# A nanobody against a HigA family antitoxin

The target is a HigA family addiction module antitoxin from Alphaproteobacteria.

Target sequence: MADGTLRDQSIEPSHPGELLGEIVIPGTGLPKTHIAQRLHLSRQTLHDIITRKQPVTPTVAAKLGKLFGNGAGFWIRMQATYDTWHAEHDVDVSQIETLDMA

Starting nanobody (both chains are numbered sequentially, with no antibody scheme): QVQLVESGGGLVQAGGSLRLSCAASGSIFTLNSMGWYRQAPGKQREVVATSILSVITYYADSVKGRFTISRDNDKNTVDLQMNNLKPEDTADYYCRATRLLRSGEVVVYWGQGTQVTVSS

The two are predicted to dock like this:
């Protein structure tokens, strides 16, 4: 796990809200409010996801996966990749030792 | 100089099938989405189906289960398989594509359209 470049650790992965707001919704040509209605989400919830203020939850991922035909897993894995990168880069774990089970 | 060229329109009996095709000529870059809109006489243009990054799709409710969109990113083409056609599907069908620029702007390209007529 030493070289982040080979494992993509040097590059922050995209939040799924960025993909949704910059590419997916513009690709439909529909307003964000219409997409929120189709997803049975409030306009504020969709806005917060697009602006990266909140994660794509499993519930939202299921809705996105159904509406856009790519399955909940696509959205869940993209969010998990984003969260993993931030956990590894933003959380100070220097006071926690790896358990040695020799 | 991106031009979208549609083909495959025509006259078909209700219950029949057509396959529309759209090719992006002159494109030296990857298009983020390619899809289909339609406009019936006297009505507003509406989305029919869109393929985004080849793994993300959107279908209008009126066509779900009857229409299937497919895309070839290497050729910059998008096809629409239209099954169980109804007279309400009669319209001019337009290819639409989008590209996200590095600036964050979205560029939209439209084709010239192809007529689909579904007789009852």
């Amino acid at each position: 796990m030493a070289d982040g470049t080979l494992r993509d650790q040097s590059i922050e992965p995209s939040h799924p809200g960025e993909l949704l707001g910059e590419i997916v919704i513009p690709g439909t040509g529909l307003p964000k409010t219409h997409i929120a209605q189709r997803l049975h989400l409030s306009r504020q919830t969709l806005h917060d996801i697009i602006t990266r203020k909140q994660p794509v939850t499993p519930t939202v991922a299921a809705k996105l996966g159904k509406l856009f035909g790519n399955g909940a897993g696509f959205w869940i894995r993209m969010q998990a990749t984003y969260d993993t990168w931030h956990a590894e880069h933003d959380v100070d774990v220097s006071q926690i030792e790896t358990l040695d089970m020799a | 100089q991106v031009q979208l060229v549609e083909s495959g329109g025509g006259l078909v009996q209700a219950g029949g099938s057509l396959r529309l095709s759209c090719a992006a000529s002159g494109s030296i870059f990857t298009l983020n989405s390619m899809g289909w809109y339609r406009q019936a006489p006297g009505k507003q243009r509406e989305v029919v189906a869109t393929s985004i990054l080849s793994v993300i799709t959107y279908y209008a409710d009126s066509v779900k289960g009857r229409f299937t969109i497919s895309r070839d990113n290497d050729k910059n083409t998008v096809d629409l398989q239209m099954n169980n056609l109804k007279p309400e599907d009669t319209a001019d069908y337009y290819c639409r594509a989008t590209r996200l620029l590095r600036s964050g702007e979205v560029v939209v390209y439209w084709g010239q359209g192809t007529q689909v007529t579904v007789s009852s």

All structures and binding outcomes here are computational predictions, and none has been measured.

## The loops around target residues 22 to 28

The first design applies T50Y+V106M to the starting nanobody, our initial reference. Binder Thr50, in CDR2, rests on target Gly27 and hydrogen-bonds to its backbone, while Val106, in CDR3, lies against target Pro26. The variant is dropped, as it is predicted to bind far worse. No reliable pose emerges. A tyrosine may not fit so close to the target's backbone, though either edit could be responsible.

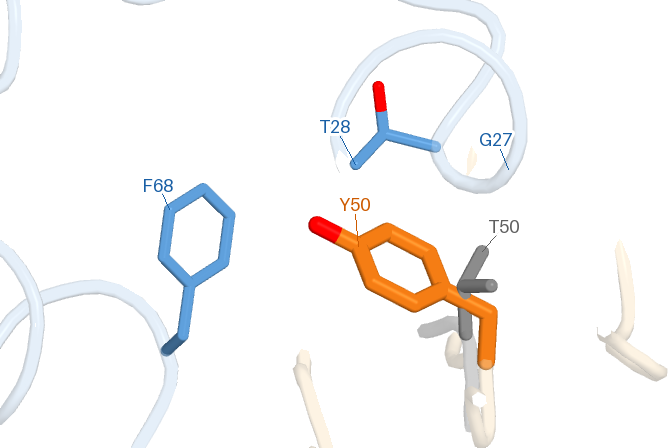
T50Y near target Gly27, Thr28 and Phe68, with the old side chain gray, the new one orange and target residues blue. Dashes in these pictures mark polar contacts in a single prediction; a bond that most other predictions lack is treated as absent in the text.

L100K+V106L changes CDR3, where Leu100 touches target Ile23 and Val106 touches target Pro26. The variant's predicted affinity is higher, and it becomes the reference. Lys100 keeps the Ile23 contact and also lies along target Glu22, forming a salt bridge, while Leu106 still covers Pro26. Lysine plausibly suits this spot because its carbon chain can meet a hydrophobic residue while its tip reaches an acid.

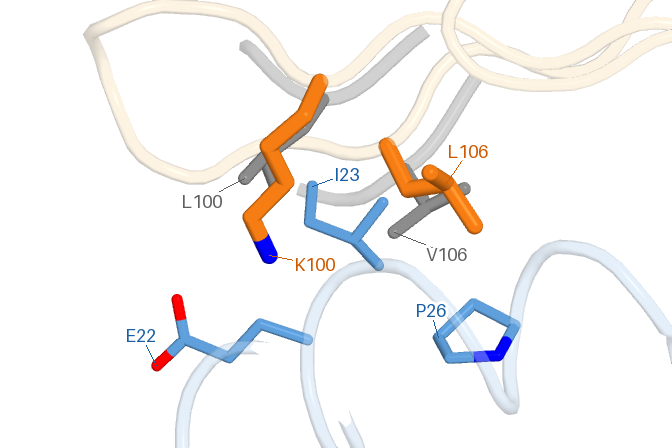
L100K+V106L with target Glu22, Ile23 and Pro26.

In I52T+T57Y, both edits fall in CDR2. Ile52 nestles against target Ile23, Val24 and Gly27, and Thr57 makes a backbone-to-backbone hydrogen bond with target Phe68 plus another to that residue's backbone. The variant behaves as a weaker binder in the model. Thr52 reaches only Val24, and Tyr57 keeps only the bond between backbones. Binder Thr50 and Leu53 lose contacts too, so the loop probably sits less snugly.

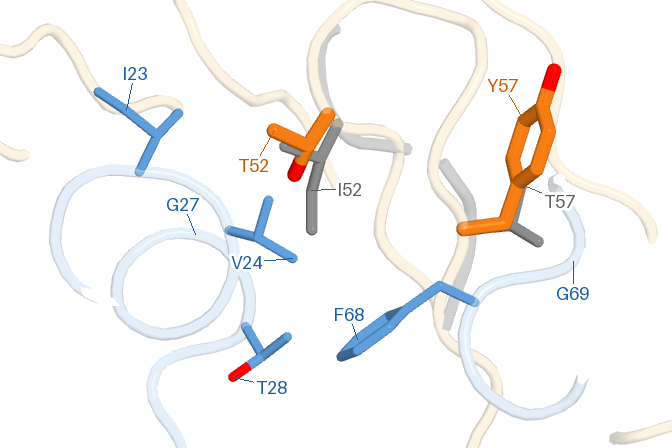
I52T+T57Y with target Ile23, Val24, Gly27, Thr28, Phe68 and Gly69.

N32Y+Y59E replaces Asn32, a CDR1 residue lying on target Ile23, and Tyr59, which only grazes target Arg38. For predicted binding, the pair is strongly detrimental, and the nanobody finds no convincing position. An acid near Arg38 might look attractive, but any benefit could be outweighed by crowding from the ring at 32.

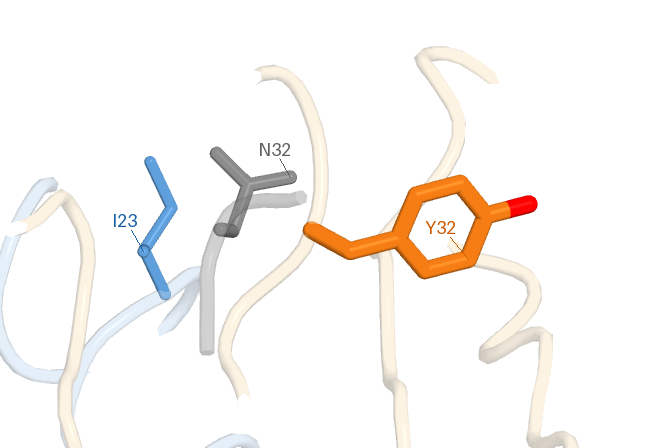
N32Y beside target Ile23.

## CDR2 and the surface around target Phe68

Next comes T50H+Y58Q. In the reference, Thr50 bonds to the target's Gly27 backbone and touches its Thr28. Tyr58 spreads across target Thr28, Leu30, Arg38, Leu67 and Phe68, and hydrogen-bonds to Arg38. This design is set aside, with much poorer predicted binding and no dependable pose. Glutamine likely cannot replace the ring's broad surface, and histidine may crowd position 50.

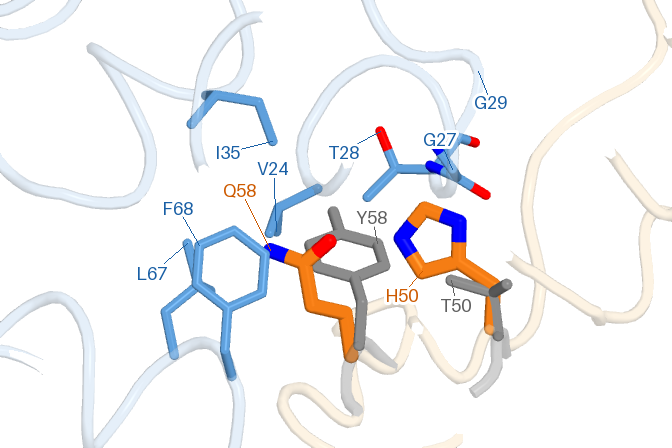
T50H+Y58Q laid onto the reference pose, with target Val24, Gly27, Thr28, Gly29, Ile35, Leu67 and Phe68.

I52L+I56V alters two isoleucines. Ile52 contacts target Ile23, Val24 and Gly27, and Ile56 sits among target Val24, Phe68, Asn70, Phe74 and Trp75. Predicted affinity is far lower than the reference's, and the pose is unresolved. Both edits preserve hydrophobicity, which suggests that shape matters: leucine moves a branch, and valine is a carbon shorter.

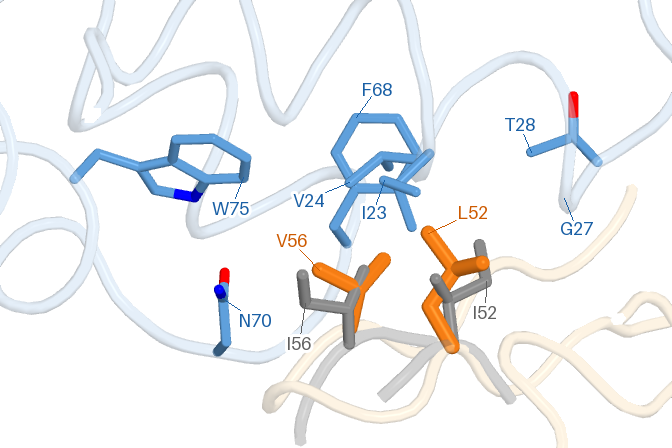
I52L+I56V laid onto the reference pose, with target Ile23, Val24, Gly27, Thr28, Phe68, Asn70 and Trp75.

I56L+R96E changes that same Ile56, along with Arg96 in CDR3, which hydrogen-bonds to the backbone of target Pro26 and Gly27. The variant is modelled as a compromised binder, and it docks differently. Leu56 now lies on target Gly27, and Glu96 merely brushes target Asn70. Glutamate cannot donate hydrogen bonds to backbone carbonyls as arginine does, which may help explain the move.

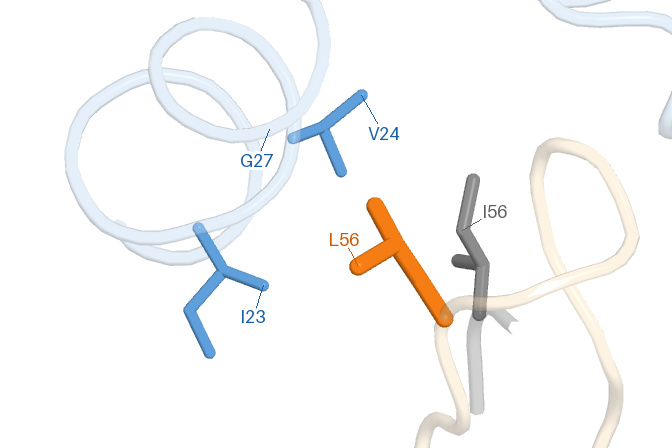
I56L with target Ile23, Val24 and Gly27, the old binder laid onto the new pose.

Y58F+K100L edits Tyr58, with its broad packing and its bond to target Arg38, and Lys100, the salt-bridge partner of target Glu22. The computed effect on binding is severely harmful. Phe58 keeps most of the packing but loses Arg38, and Leu100 touches target Glu22 and Ile23 without the charge pairing. Binder Thr50, Ile56 and Thr57 also lose contacts. Packing alone seems a poor substitute for the polar links, although their shares cannot be separated.

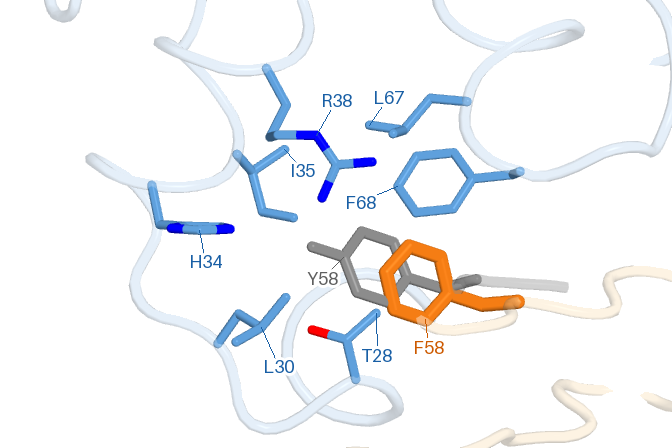
Y58F with target Thr28, Leu30, His34, Ile35, Arg38, Leu67 and Phe68.

## CDR1 and the backbone pairing at position 57

N32D+T57S changes Asn32, on target Ile23, and Thr57, bonded to the target's Phe68 backbone. This one is a keeper: it is predicted to bind better and becomes the reference. Asp32 and Ser57 make the same contacts as their predecessors, so the contacts do not explain the gain. Serine does preserve the small hydroxyl side chain at 57.

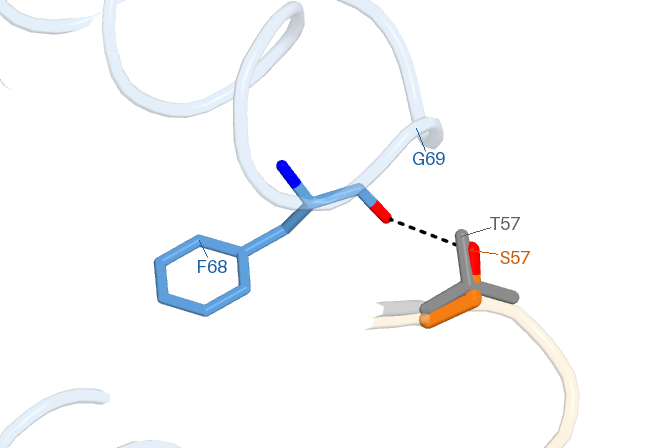
T57S with target Phe68 and Gly69.

S57I+K100R replaces that serine, still bonded to target Phe68, and Lys100, which in this reference touches target Glu22 and Ile23 without a salt bridge. The variant's affinity is expected to be lower. Arg100 keeps the packing and adds a hydrogen bond to the Glu22 backbone, but Ile57 retains only the backbone-to-backbone bond. As with Tyr57, losing the small hydroxyl side chain is a plausible cost.

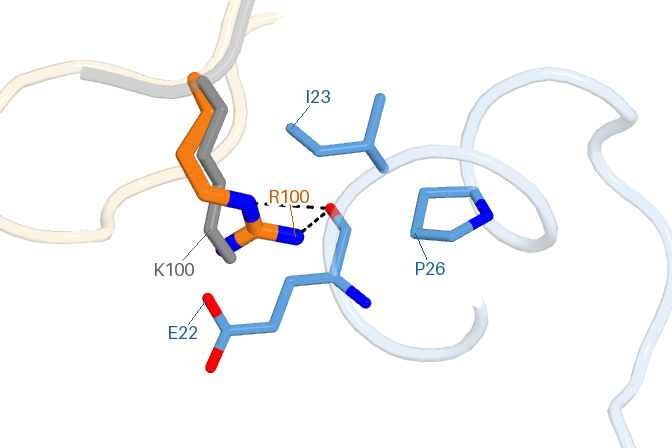
K100R with target Glu22, Ile23 and Pro26.

V55K+Y59W involves two peripheral CDR2 residues: Val55 skims target Phe68, Asn70 and Phe74, and Tyr59 skims target Arg38. The variant behaves in prediction much like the reference, which stays. Both new side chains remain marginal, though binder Ile56 loses touch with target Trp75. These positions probably accept such different residues because they are so little engaged.

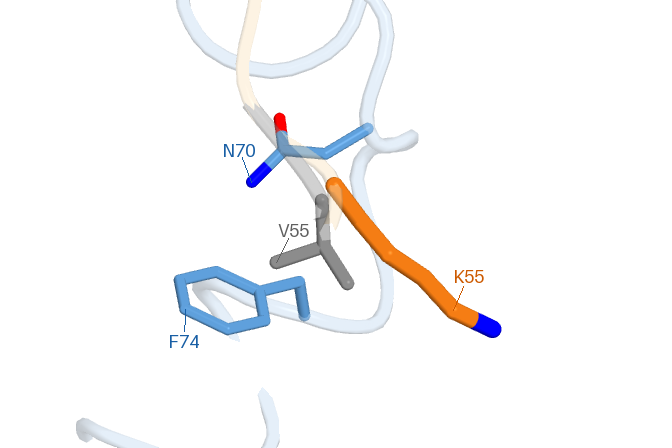
V55K with target Asn70 and Phe74.

S33L+S57Y swaps two serines, Ser33 against target Gly27 and Ser57 at the target's Phe68 backbone. For modelled binding, this is detrimental. The pose shifts, leaving Leu33 with only glancing contact and Tyr57 with none that persists. A few new contacts appear elsewhere, but framework Tyr37 loses its backbone bonds to target Thr28 and Gly29, and Val47 leaves target Leu30. The added bulk may push the nanobody out of register.

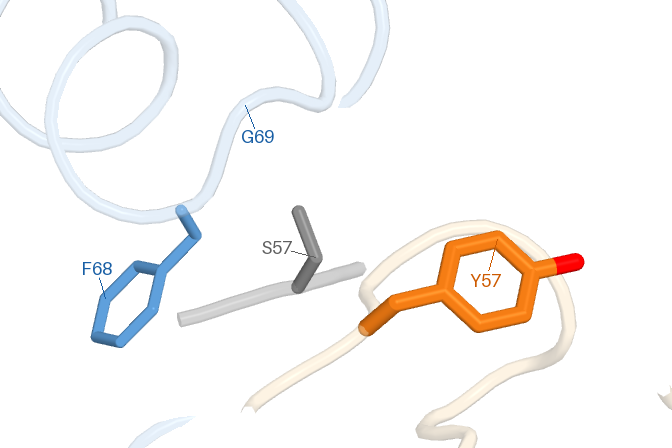
S57Y with target Phe68 and Gly69.

S57L+T98H again replaces the serine bonded to target Phe68, together with Thr98 in CDR3, which hardly reaches target Pro26 and Gly27. The variant is discarded, being predicted to bind much worse. His98 gains packing on target Ile23, Pro26 and Gly27, but Leu57 loses the hydrogen bonds to Phe68. Tyrosine, isoleucine and leucine at 57 have all weakened that link, suggesting that it needs a small residue.

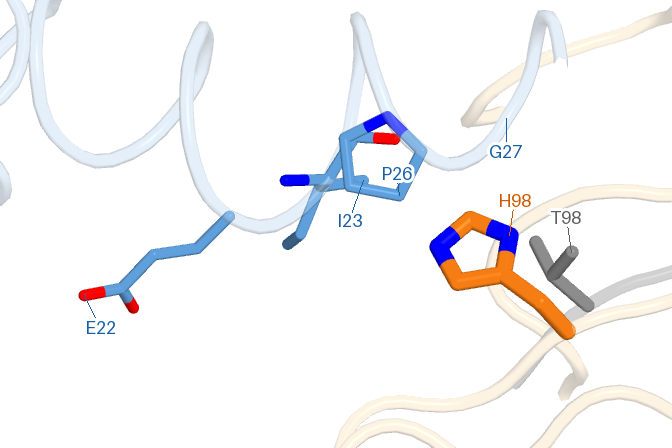
T98H with target Glu22, Ile23, Pro26 and Gly27.

## The hydrophobic contacts of positions 52 and 56

I56F+R96Q changes Ile56, in the target's pocket of Val24, Phe68, Asn70, Phe74 and Trp75, and Arg96, bonded to the target backbone at Pro26 and Gly27. Computed affinity is far lower, with no trustworthy pose. A rigid ring may not fit the pocket, and glutamine lacks arginine's reach and charge.

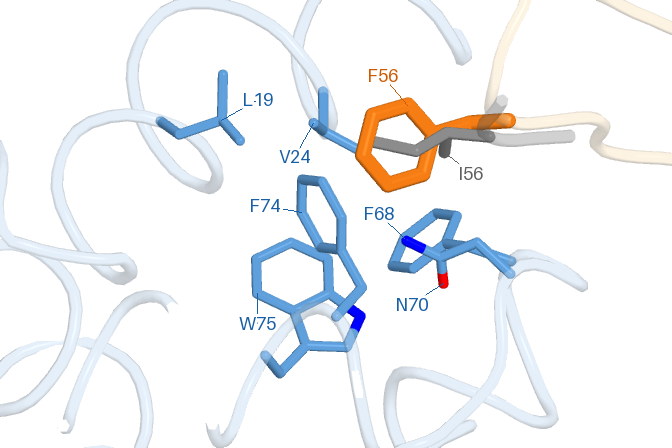
I56F with target Leu19, Val24, Phe68, Asn70, Phe74 and Trp75.

D32N+I52L restores asparagine at 32, beside target Ile23, and replaces Ile52, which touches target Ile23, Val24 and Gly27. The variant is modelled as a badly compromised binder. Asn32 keeps its contact, but Leu52 loses Ile23. Binder Thr50 loses its hold on target Gly27 and Thr28, and Lys100 no longer packs against target Glu22. Since earlier references carried Asn32, leucine's different branching is the likelier cause, though the reversion may contribute.

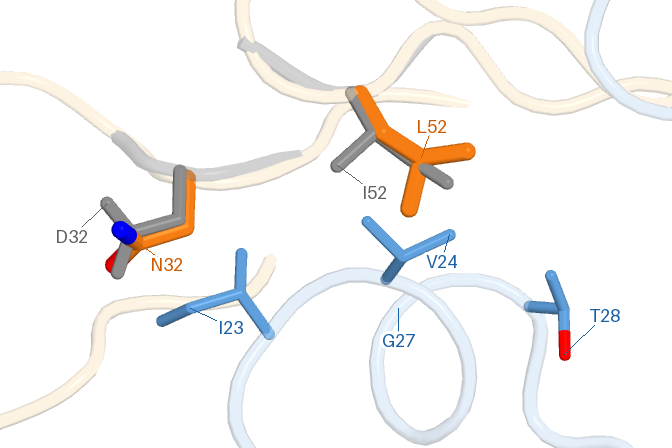
D32N+I52L with target Ile23, Val24, Gly27 and Thr28.

I56M+T98M edits the isoleucine in the target's aromatic pocket and the threonine at the fringe of target Pro26 and Gly27. For predicted binding, the pair is beneficial, and it becomes the reference. Met56 keeps all of isoleucine's partners, and Met98 settles onto Pro26 and Gly27. Binder Ser33 gains a bond to the Gly27 backbone, while Thr50 loses its own, along with its contact with target Thr28, and Ile52 leaves target Ile23. Flexible methionines may mould to both surfaces, but neither can be credited alone.

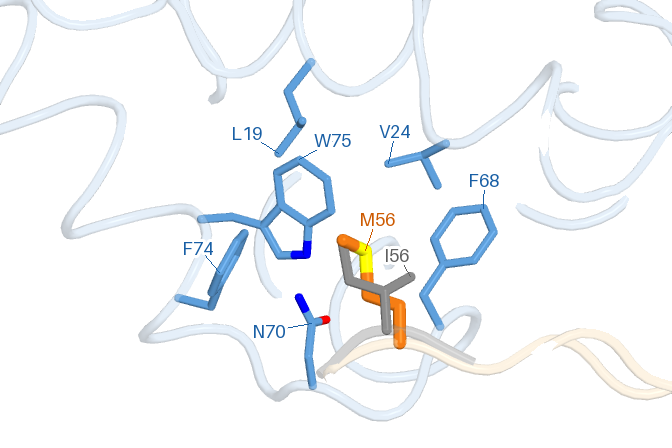
I56M with target Leu19, Val24, Phe68, Asn70, Phe74 and Trp75.

## The contacts surrounding target Gly27

D32Y+S33F changes Asp32, now only brushing target Ile23, and Ser33, which lies on target Gly27 and bonds to its backbone. The variant is dropped, with far weaker predicted binding and no settled pose. Phenylalanine cannot make serine's side-chain hydrogen bond, and two adjacent rings probably crowd this close approach.

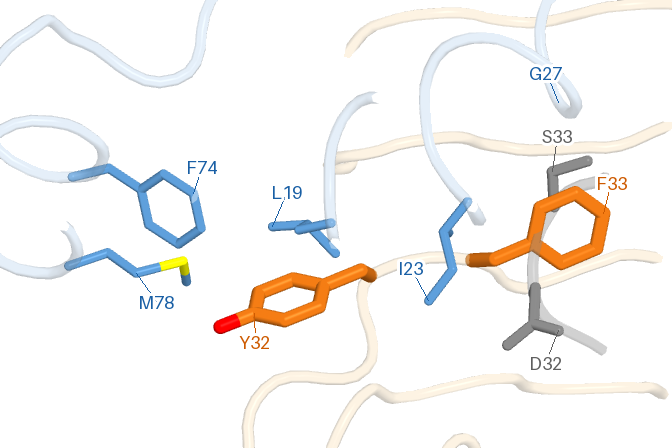
D32Y+S33F with target Leu19, Ile23, Gly27, Phe74 and Met78.

I52S+Y58K replaces Ile52, on target Val24 and Gly27, and Tyr58, which now covers target Thr28, Leu30, Arg38 and Leu67 and hydrogen-bonds to His34 and Arg38. Expected affinity is much lower, and no credible pose is found. Both edits give up hydrophobic surface, and lysine would put a positive charge near Arg38.

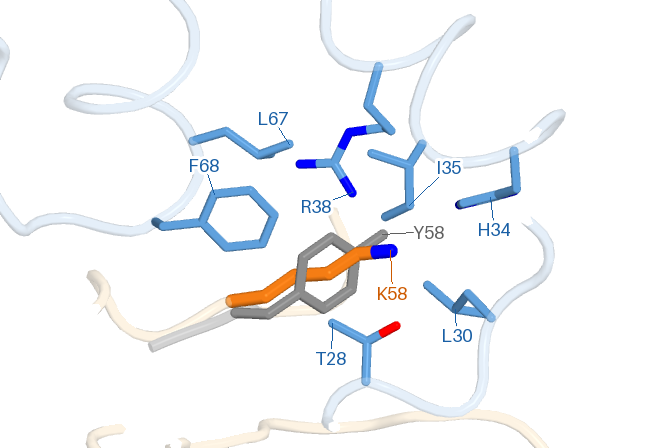
Y58K laid onto the reference pose, with target Thr28, Leu30, His34, Ile35, Arg38, Leu67 and Phe68.

S33K+K100D alters Ser33, bonded to target Gly27, and Lys100, which touches target Ile23 and again forms a salt bridge with target Glu22. The variant behaves as a far weaker binder in the model, which cannot place it reliably. Aspartate would likely repel Glu22, and lysine may be too long for position 33.

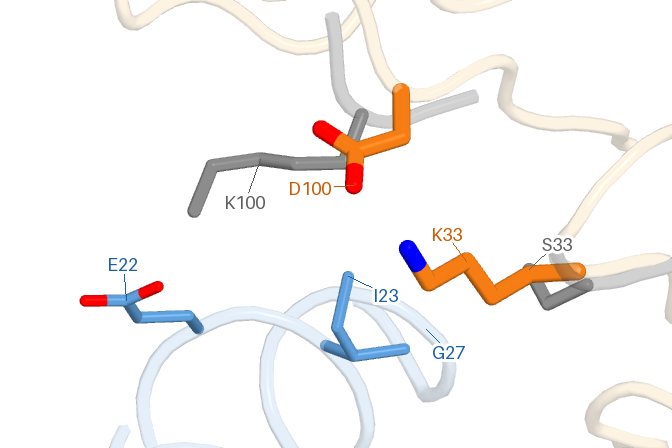
S33K+K100D laid onto the reference pose, with target Glu22, Ile23 and Gly27.

## What the target wants from a binder

The best design carries N32D+I56M+T57S+T98M+L100K+V106L. It is predicted to bind far better than the start, with moderate confidence in its interface.

Best design: QVQLVESGGGLVQAGGSLRLSCAASGSIFTLDSMGWYRQAPGKQREVVATSILSVMSYYADSVKGRFTISRDNDKNTVDLQMNNLKPEDTADYYCRAMRKLRSGELVVYWGQGTQVTVSS

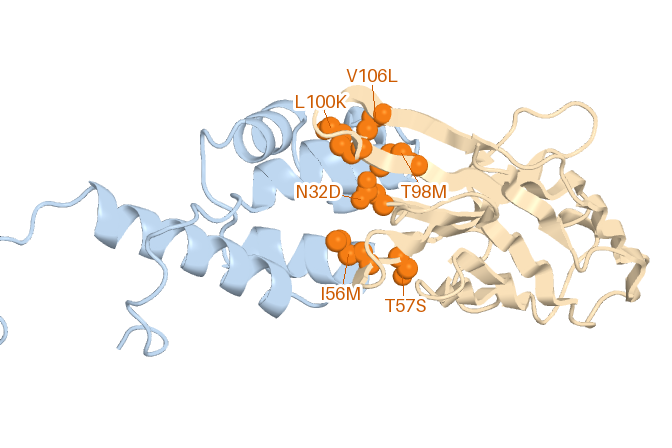
The whole final complex, with the target pale blue, the binder pale orange and side chains that differ from the start as orange spheres.

Because every design pairs two edits, preferences at single positions are inferences. In CDR2, the predictions favor isoleucine at 52 against target Val24 and Gly27, methionine or isoleucine at 56 in the aromatic pocket, and serine or threonine at 57 beside the target's Phe68 backbone. At 58 they favor tyrosine, which combines broad packing with hydrogen bonds to target His34 and Arg38.

Around target Pro26 and Gly27, they favor a small serine at 33 and arginine at 96 to bond with the backbone, with methionine at 98 and leucine at 106 for packing. Lysine at 100 complements target Glu22. Framework Tyr37, Val47 and Asp61, never edited, contact target Thr28, Leu30 and Arg38 respectively, while binder positions 55 and 59 appear tolerant.

The predictions argue against bulky residues at 32, 33, 50 and 57, against reshaping Ile52, and against giving up Tyr58 or the positive charges at 96 and 100.